# Editing a nanobody against a Micrococcales sensor histidine kinase

The target, a sensor histidine kinase or possibly one domain of it: MPALIETMRLSGLEVSLLETGAPRRPLPPGGELAAYRIVQEALTNTLRHGGPQASAFLTLAWTGRGLDVQADDDGRGADADPGTRGSGQGLRGVAERVALFGGTLETGPRVGAGYRVSAHLPYSAV

The starting nanobody: QVQLQESGGGLVQPGGSLRLSCAASGRTISRDPVSWFRQAPGKEREFVAVAFFRIGSTFYADSVQGRFTVSRDDAKNTVYLQMNSLKPEDTAVYYCAISEEGDINTGYDYWGQGTQVTVSS

The site lies mostly on the target's β-strands. Target Leu17, Leu18 and Phe57 offer a hydrophobic surface, with charged Arg9, Glu14, Asp72, Asp74 and Arg110 nearby. The binder meets it mainly through its CDR2 and CDR3 loops. Numbering runs sequentially along each chain, without an antibody scheme.

All structures and binding outcomes here are computed, not measured. Each variant is made from, and compared with, the best design so far, called the incumbent. Its edits carry forward only if it takes that place.

## CDR2 and its surroundings

The first variant combines p.Phe52Leu and p.Ser57Tyr. Both original residues rest against target Phe57, and the serine also hydrogen-bonds to target Asp72. The pair is predicted to be severely damaging. No reliable bound arrangement emerges. Tyrosine may be too bulky for the serine's niche, but either edit could be responsible.

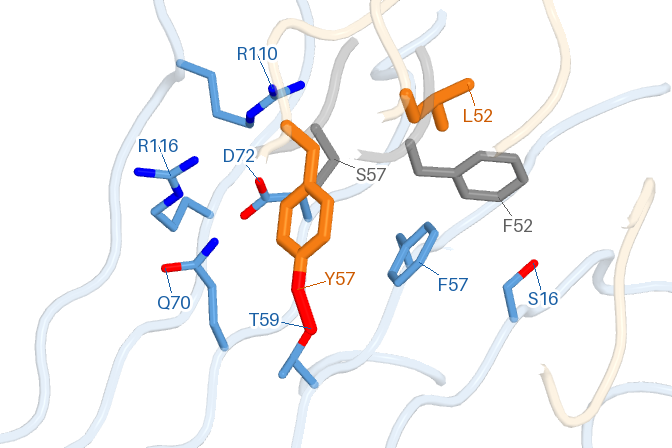
Edits p.Phe52Leu and p.Ser57Tyr near target Phe57 and Asp72, with old side chains gray, new ones orange and target residues blue. Throughout, dashed lines are the polar contacts of just the one model drawn; the discussion ignores those that don't recur across predictions.

Next, p.Ser35Glu replaces a CDR1 serine that only grazes target Leu18. The predicted effect is strongly negative, and the binder cannot be placed with confidence. A longer, charged side chain probably sits poorly beside this hydrophobic surface.

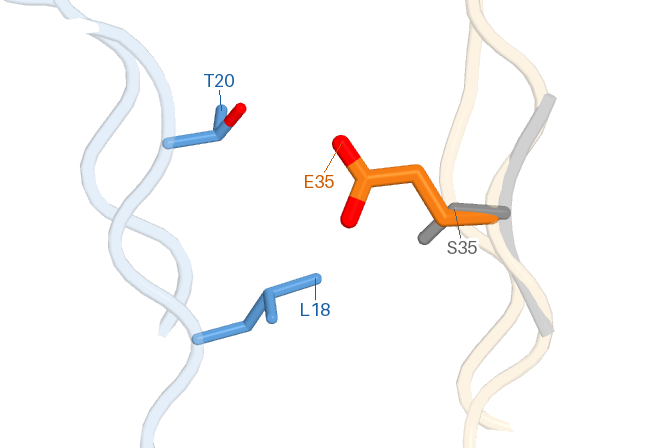
Edit p.Ser35Glu, laid onto the earlier pose, near target Leu18 and Thr20.

With p.Ser57Gly, the binder gives up the side chain that touches target Phe57 and bonds to target Asp72. This is expected to reduce affinity sharply. No dependable pose remains. Glycine adds no bulk, so the lost hydroxyl or a more flexible loop is the likely cause.

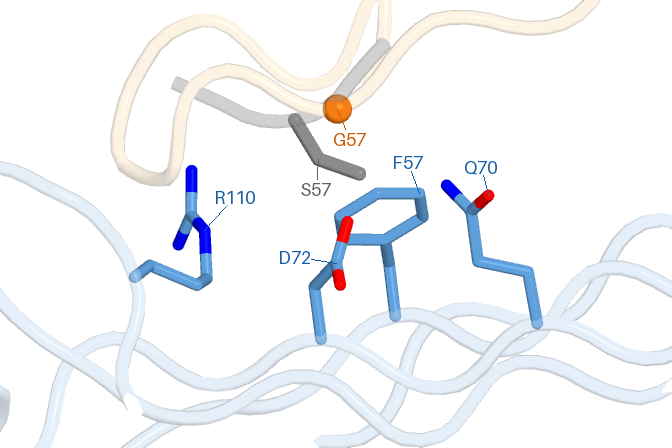
Edit p.Ser57Gly beside target Phe57, Asp72 and Arg110.

Edits p.Arg54Pro and p.Thr106Val alter an arginine salt-bridged to target Glu14 and a threonine lying against target Leu17. The calculation disfavors this variant and leaves its placement uncertain. Proline removes a charge and restricts the backbone, though the valine may contribute too.

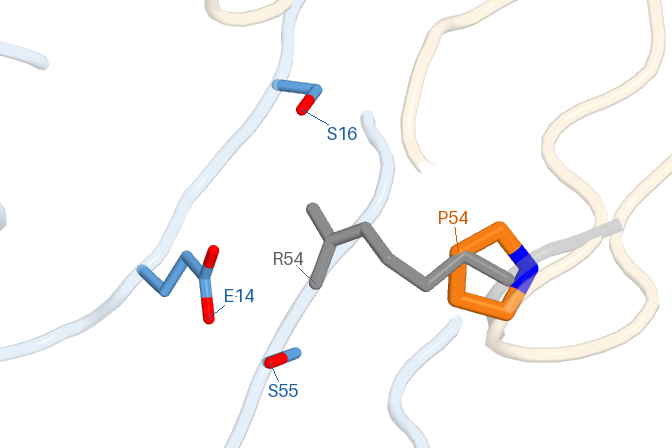
Edit p.Arg54Pro near target Glu14, Ser16 and Ser55.

Another variant pairs p.Ser57Asp, at the hydrogen bond to target Asp72, with p.Ser99Tyr, where the serine brushes target Leu18. It is predicted to be highly damaging. There is no trustworthy complex to inspect, but repulsion between aspartates and crowding by tyrosine are both plausible.

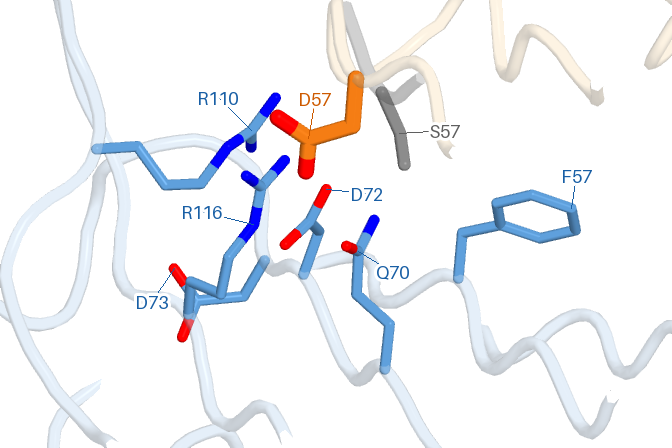
Edit p.Ser57Asp, laid onto the earlier pose, near target Phe57, Asp72 and Arg110.

## The loops across the target's strands

Edits p.Arg54Lys and p.Ile104Leu change the arginine paired with target Glu14 and the isoleucine touching target Leu17. Together they are expected to enhance affinity, and both enter the incumbent.

The pose shifts. Binder Lys54 forms a salt bridge with target Asp74 and hydrogen-bonds to target Ser55 and the backbone of target Gln53. Binder Leu104 nestles against target Leu17, Leu18 and Phe57, pairing backbone to backbone with Leu17. These gains apparently outweigh lost contacts, including those with target Gln70, but neither edit can be credited alone.

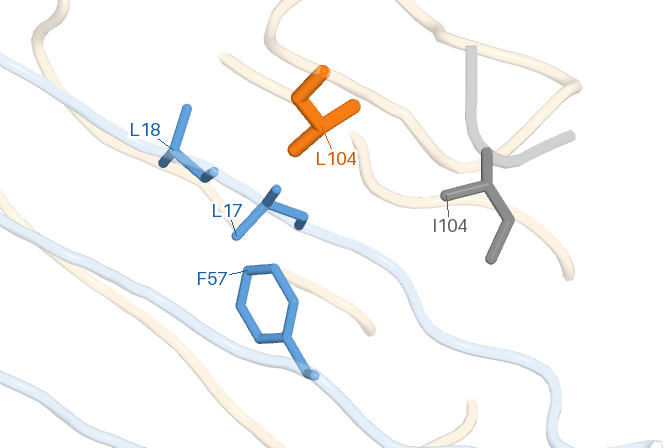
Edit p.Ile104Leu near target Leu17, Leu18 and Phe57, with the old binder laid onto the new pose.

Binder Pro33 now skims target Ser16, while the backbone of binder Gly56 bonds to target Arg110. For p.Pro33Ser with p.Gly56Pro, the predicted effect is strongly negative. No convincing pose appears. Proline may forbid a backbone shape that glycine allows, although that edit is not isolated.

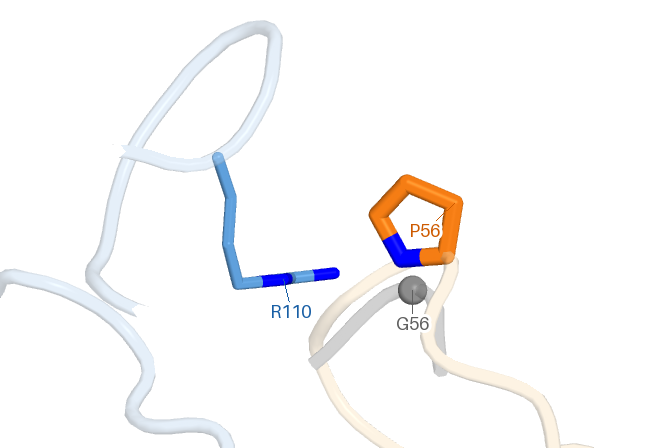
Edit p.Gly56Pro beside target Arg110.

Edit p.Tyr108Gly removes a ring that has no lasting target contact in the incumbent. It is predicted to be tolerated, with essentially no change, and is not kept. Glycine makes no contact either, and some lost CDR2 packing seems to cost little.

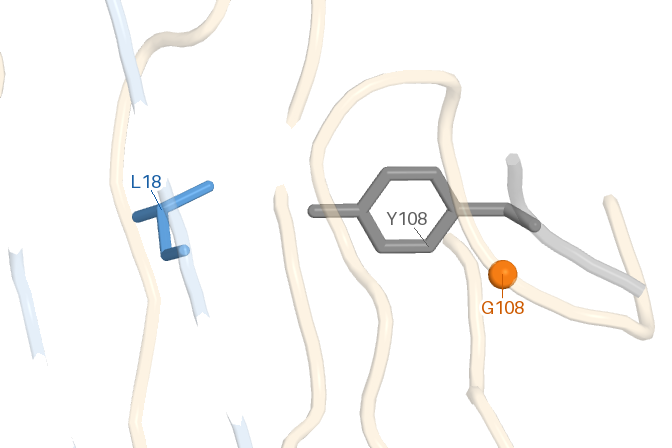
Edit p.Tyr108Gly near target Leu18.

Edit p.Ser57Tyr returns alongside p.Asn105Leu. The serine now bonds to target Asp72 and Arg110, and the asparagine to the backbone of target Glu19. The variant is heavily disfavored by the calculation, with no settled binding mode. Disrupting either polar contact could explain this.

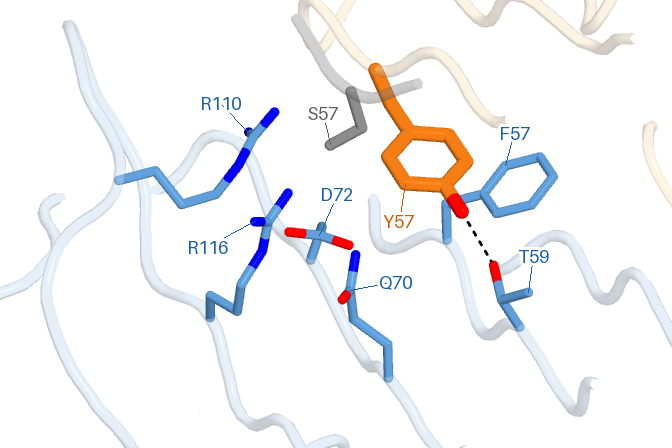
Edit p.Ser57Tyr among target Phe57, Asp72 and Arg110.

In CDR1, p.Ser30Asn changes a residue with no persistent target contact. It is predicted to be advantageous and joins the incumbent. The asparagine also stays clear of the target, so contacts do not explain the gain.

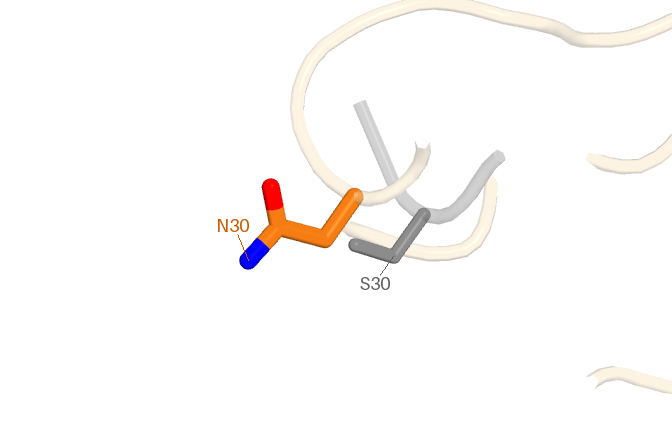
Edit p.Ser30Asn, with no target residue close enough to draw.

## CDR3 along target Leu17 to Glu19

Edit p.Asn105Thr replaces the asparagine that leans on target Glu19 and bonds to its backbone. The predicted effect is neutral, so the incumbent stands. Threonine keeps the hydrogen bond without the packing, suggesting that the bond matters more.

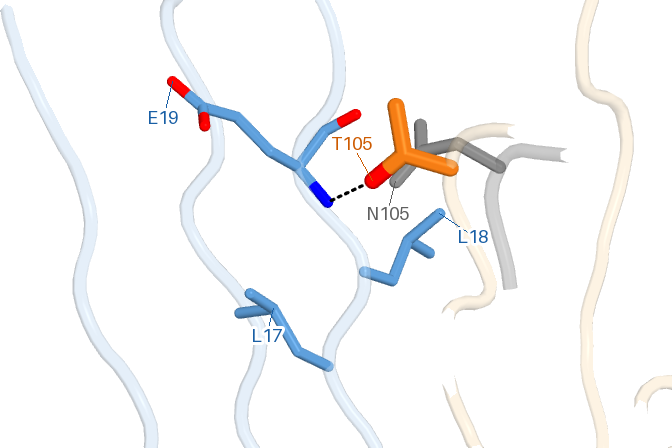
Edit p.Asn105Thr beside target Leu17, Leu18 and Glu19.

At the same contact with target Glu19, p.Asn105Phe introduces an aromatic ring. This is expected to reduce affinity. Phenylalanine, whose side chain has no polar group, scarcely reaches Glu19. The pose moves and binder Lys54 trades target Asp74 for target Glu14, perhaps because CDR3 has lost its hydrogen bond to Glu19.

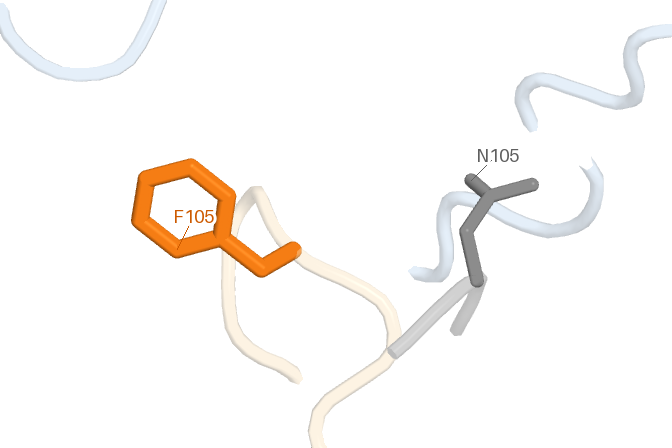
Edit p.Asn105Phe, with the old binder laid onto the new pose and no target residue close enough to draw.

Edits p.Ser57Arg and p.Leu104Glu replace the serine bonded to target Asp72 and Arg110, and the leucine seated on target Ser16, Leu17, Leu18 and Phe57. They are predicted to be severely damaging, and no credible complex results. Arginine may crowd the serine's niche, while glutamate would put charge against hydrophobic side chains.

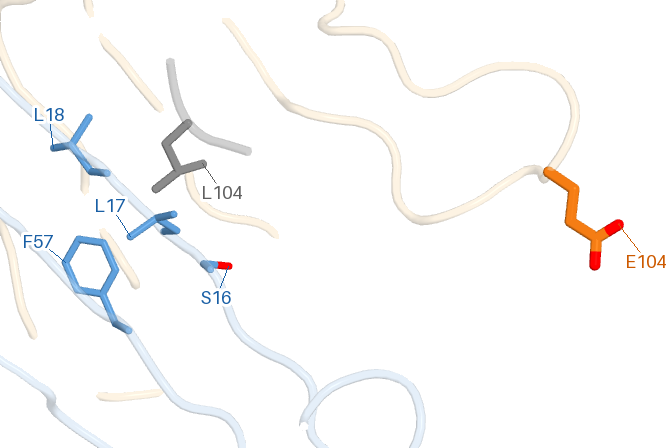
Edit p.Leu104Glu, laid onto the earlier pose, near target Leu17, Leu18 and Phe57.

## CDR1 beside target Glu14

In the incumbent, binder Arg31 forms a salt bridge with target Glu14, and p.Arg31Gln removes its charge. The predicted effect is negative. Glutamine finds no stable partner, and binder Lys54 loses its links to target Gln53 and Asp74. The arginine may therefore help hold the pose.

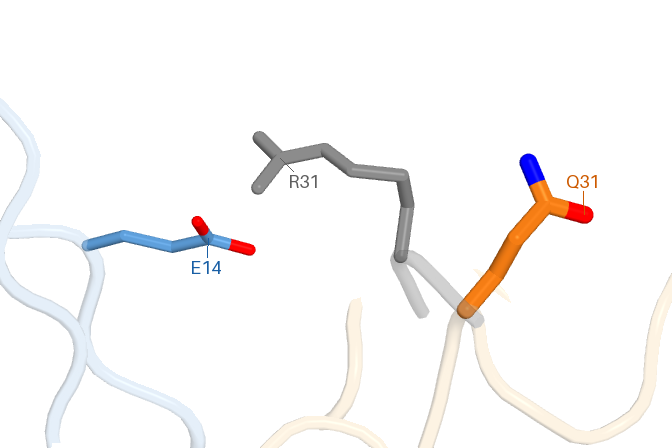
Edit p.Arg31Gln beside target Glu14.

Edit p.Arg31Ile changes that same bridging residue, together with p.Pro33Leu at a glancing contact with target Ser16. The calculation disfavors the pair. Binder Leu33 reaches target Phe57, but the isoleucine holds no contact. The added packing apparently fails to offset the lost salt bridge and rearranged CDR2 contacts.

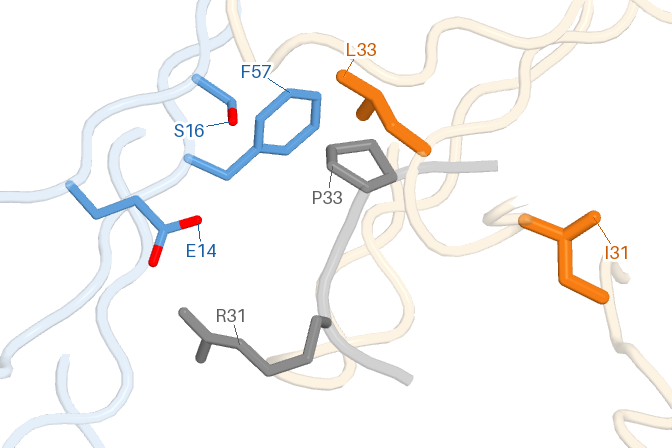
Edits p.Arg31Ile and p.Pro33Leu near target Glu14, Ser16 and Phe57.

## The charged borders of the site

Edits p.Ile29Val and p.Ile55Val each trim a carbon. Binder Ile29 has no regular target partner, whereas binder Ile55 touches target Ser55 to Phe57 and Asp72 to Asp74. The variant is favored by the calculation and becomes the incumbent. Binder Val55 releases target Ala56 and Phe57 but keeps the rest, including its backbone bond to target Arg110. Binder Lys54 gains packing against target Ser55. The loop may fit more snugly, though the two edits cannot be separated.

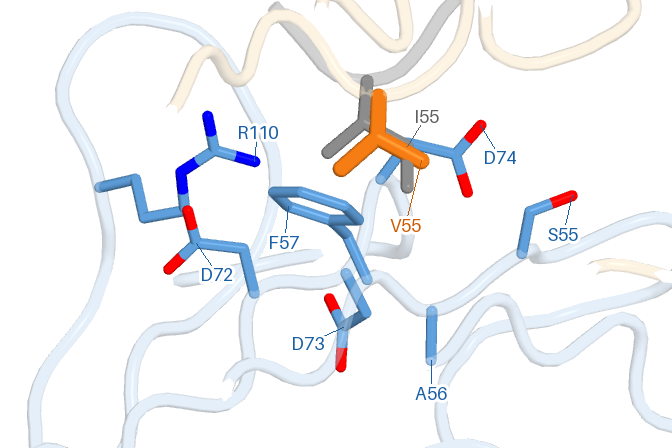
Edit p.Ile55Val among target Ser55, Phe57, Asp72, Asp74 and Arg110.

Edit p.Asn105Asp turns the amide bonded to the backbone of target Glu19 into an acid. It is predicted to be damaging. The hydrogen bond disappears, although binder Asp103 gains a salt bridge with target Arg9. The position probably needs a side-chain donor, which asparagine and threonine have and aspartate, phenylalanine and leucine lack.

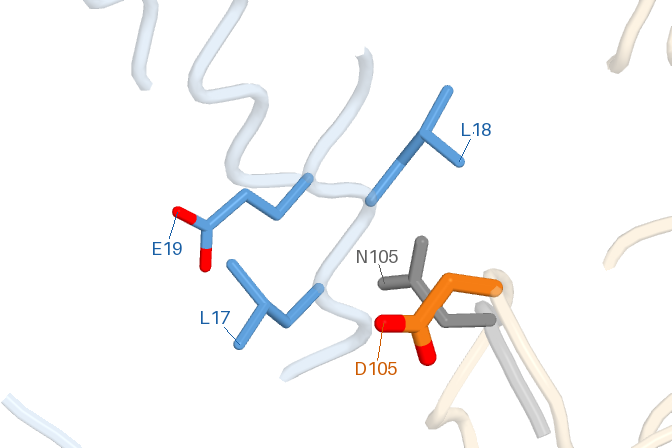
Edit p.Asn105Asp beside target Leu17, Leu18 and Glu19.

Edit p.Glu101Ser replaces a glutamate whose backbone bonds to target Arg9. It is expected to enhance affinity and is carried forward. Serine only brushes target Arg9 and Val15, so new contacts do not account for this. Less repulsion is possible, since the glutamate lies near target Glu14 in the starting design.

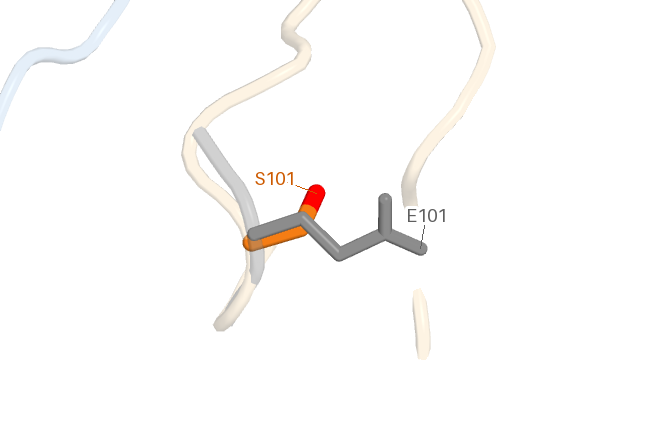
Edit p.Glu101Ser, with no target residue close enough to draw.

## The whole interface

The best design overall carries p.Ile29Val, p.Ser30Asn, p.Arg54Lys, p.Ile55Val, p.Glu101Ser and p.Ile104Leu. The calculation strongly favors it over the start and models its interface confidently.

Its sequence: QVQLQESGGGLVQPGGSLRLSCAASGRTVNRDPVSWFRQAPGKEREFVAVAFFKVGSTFYADSVQGRFTVSRDDAKNTVYLQMNSLKPEDTAVYYCAISESGDLNTGYDYWGQGTQVTVSS

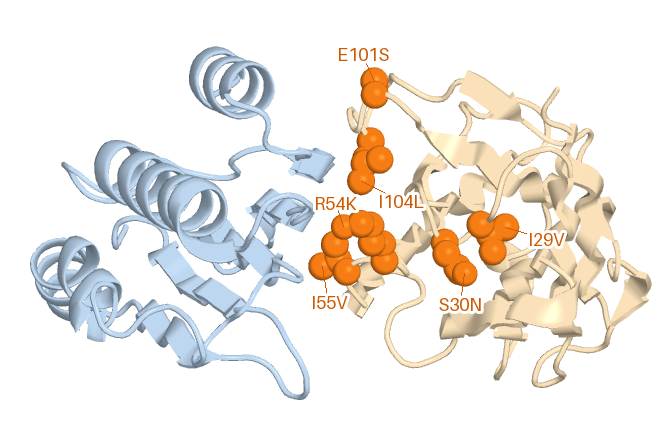
The final complex, with the target pale blue, the binder pale orange and side chains that differ from the start as orange spheres.

The predictions favor a hydrophobic center held in place by polar contacts. Binder Phe47, Val50, Phe52, Phe59 and Leu104 cover the patch formed by target Leu18 and Phe57. In CDR2, they favor small, polar Ser57 against target Asp72 and Arg110, with the backbones of binder Val55 and Gly56 also bonding to that arginine and binder Lys54 reaching target Asp74. In CDR3, they favor backbone pairing of Gly102 and Leu104 with target Leu17, and a compact hydrogen-bond donor at position 105 facing target Glu19.

The predictions argue against replacing binder Ser57 or putting glutamate at binder position 35. They also favor keeping binder Arg31, although its salt bridge is not among the final contacts. Proline at binder positions 54 or 56 and an acid at 104 look risky too, but that evidence comes only from paired edits.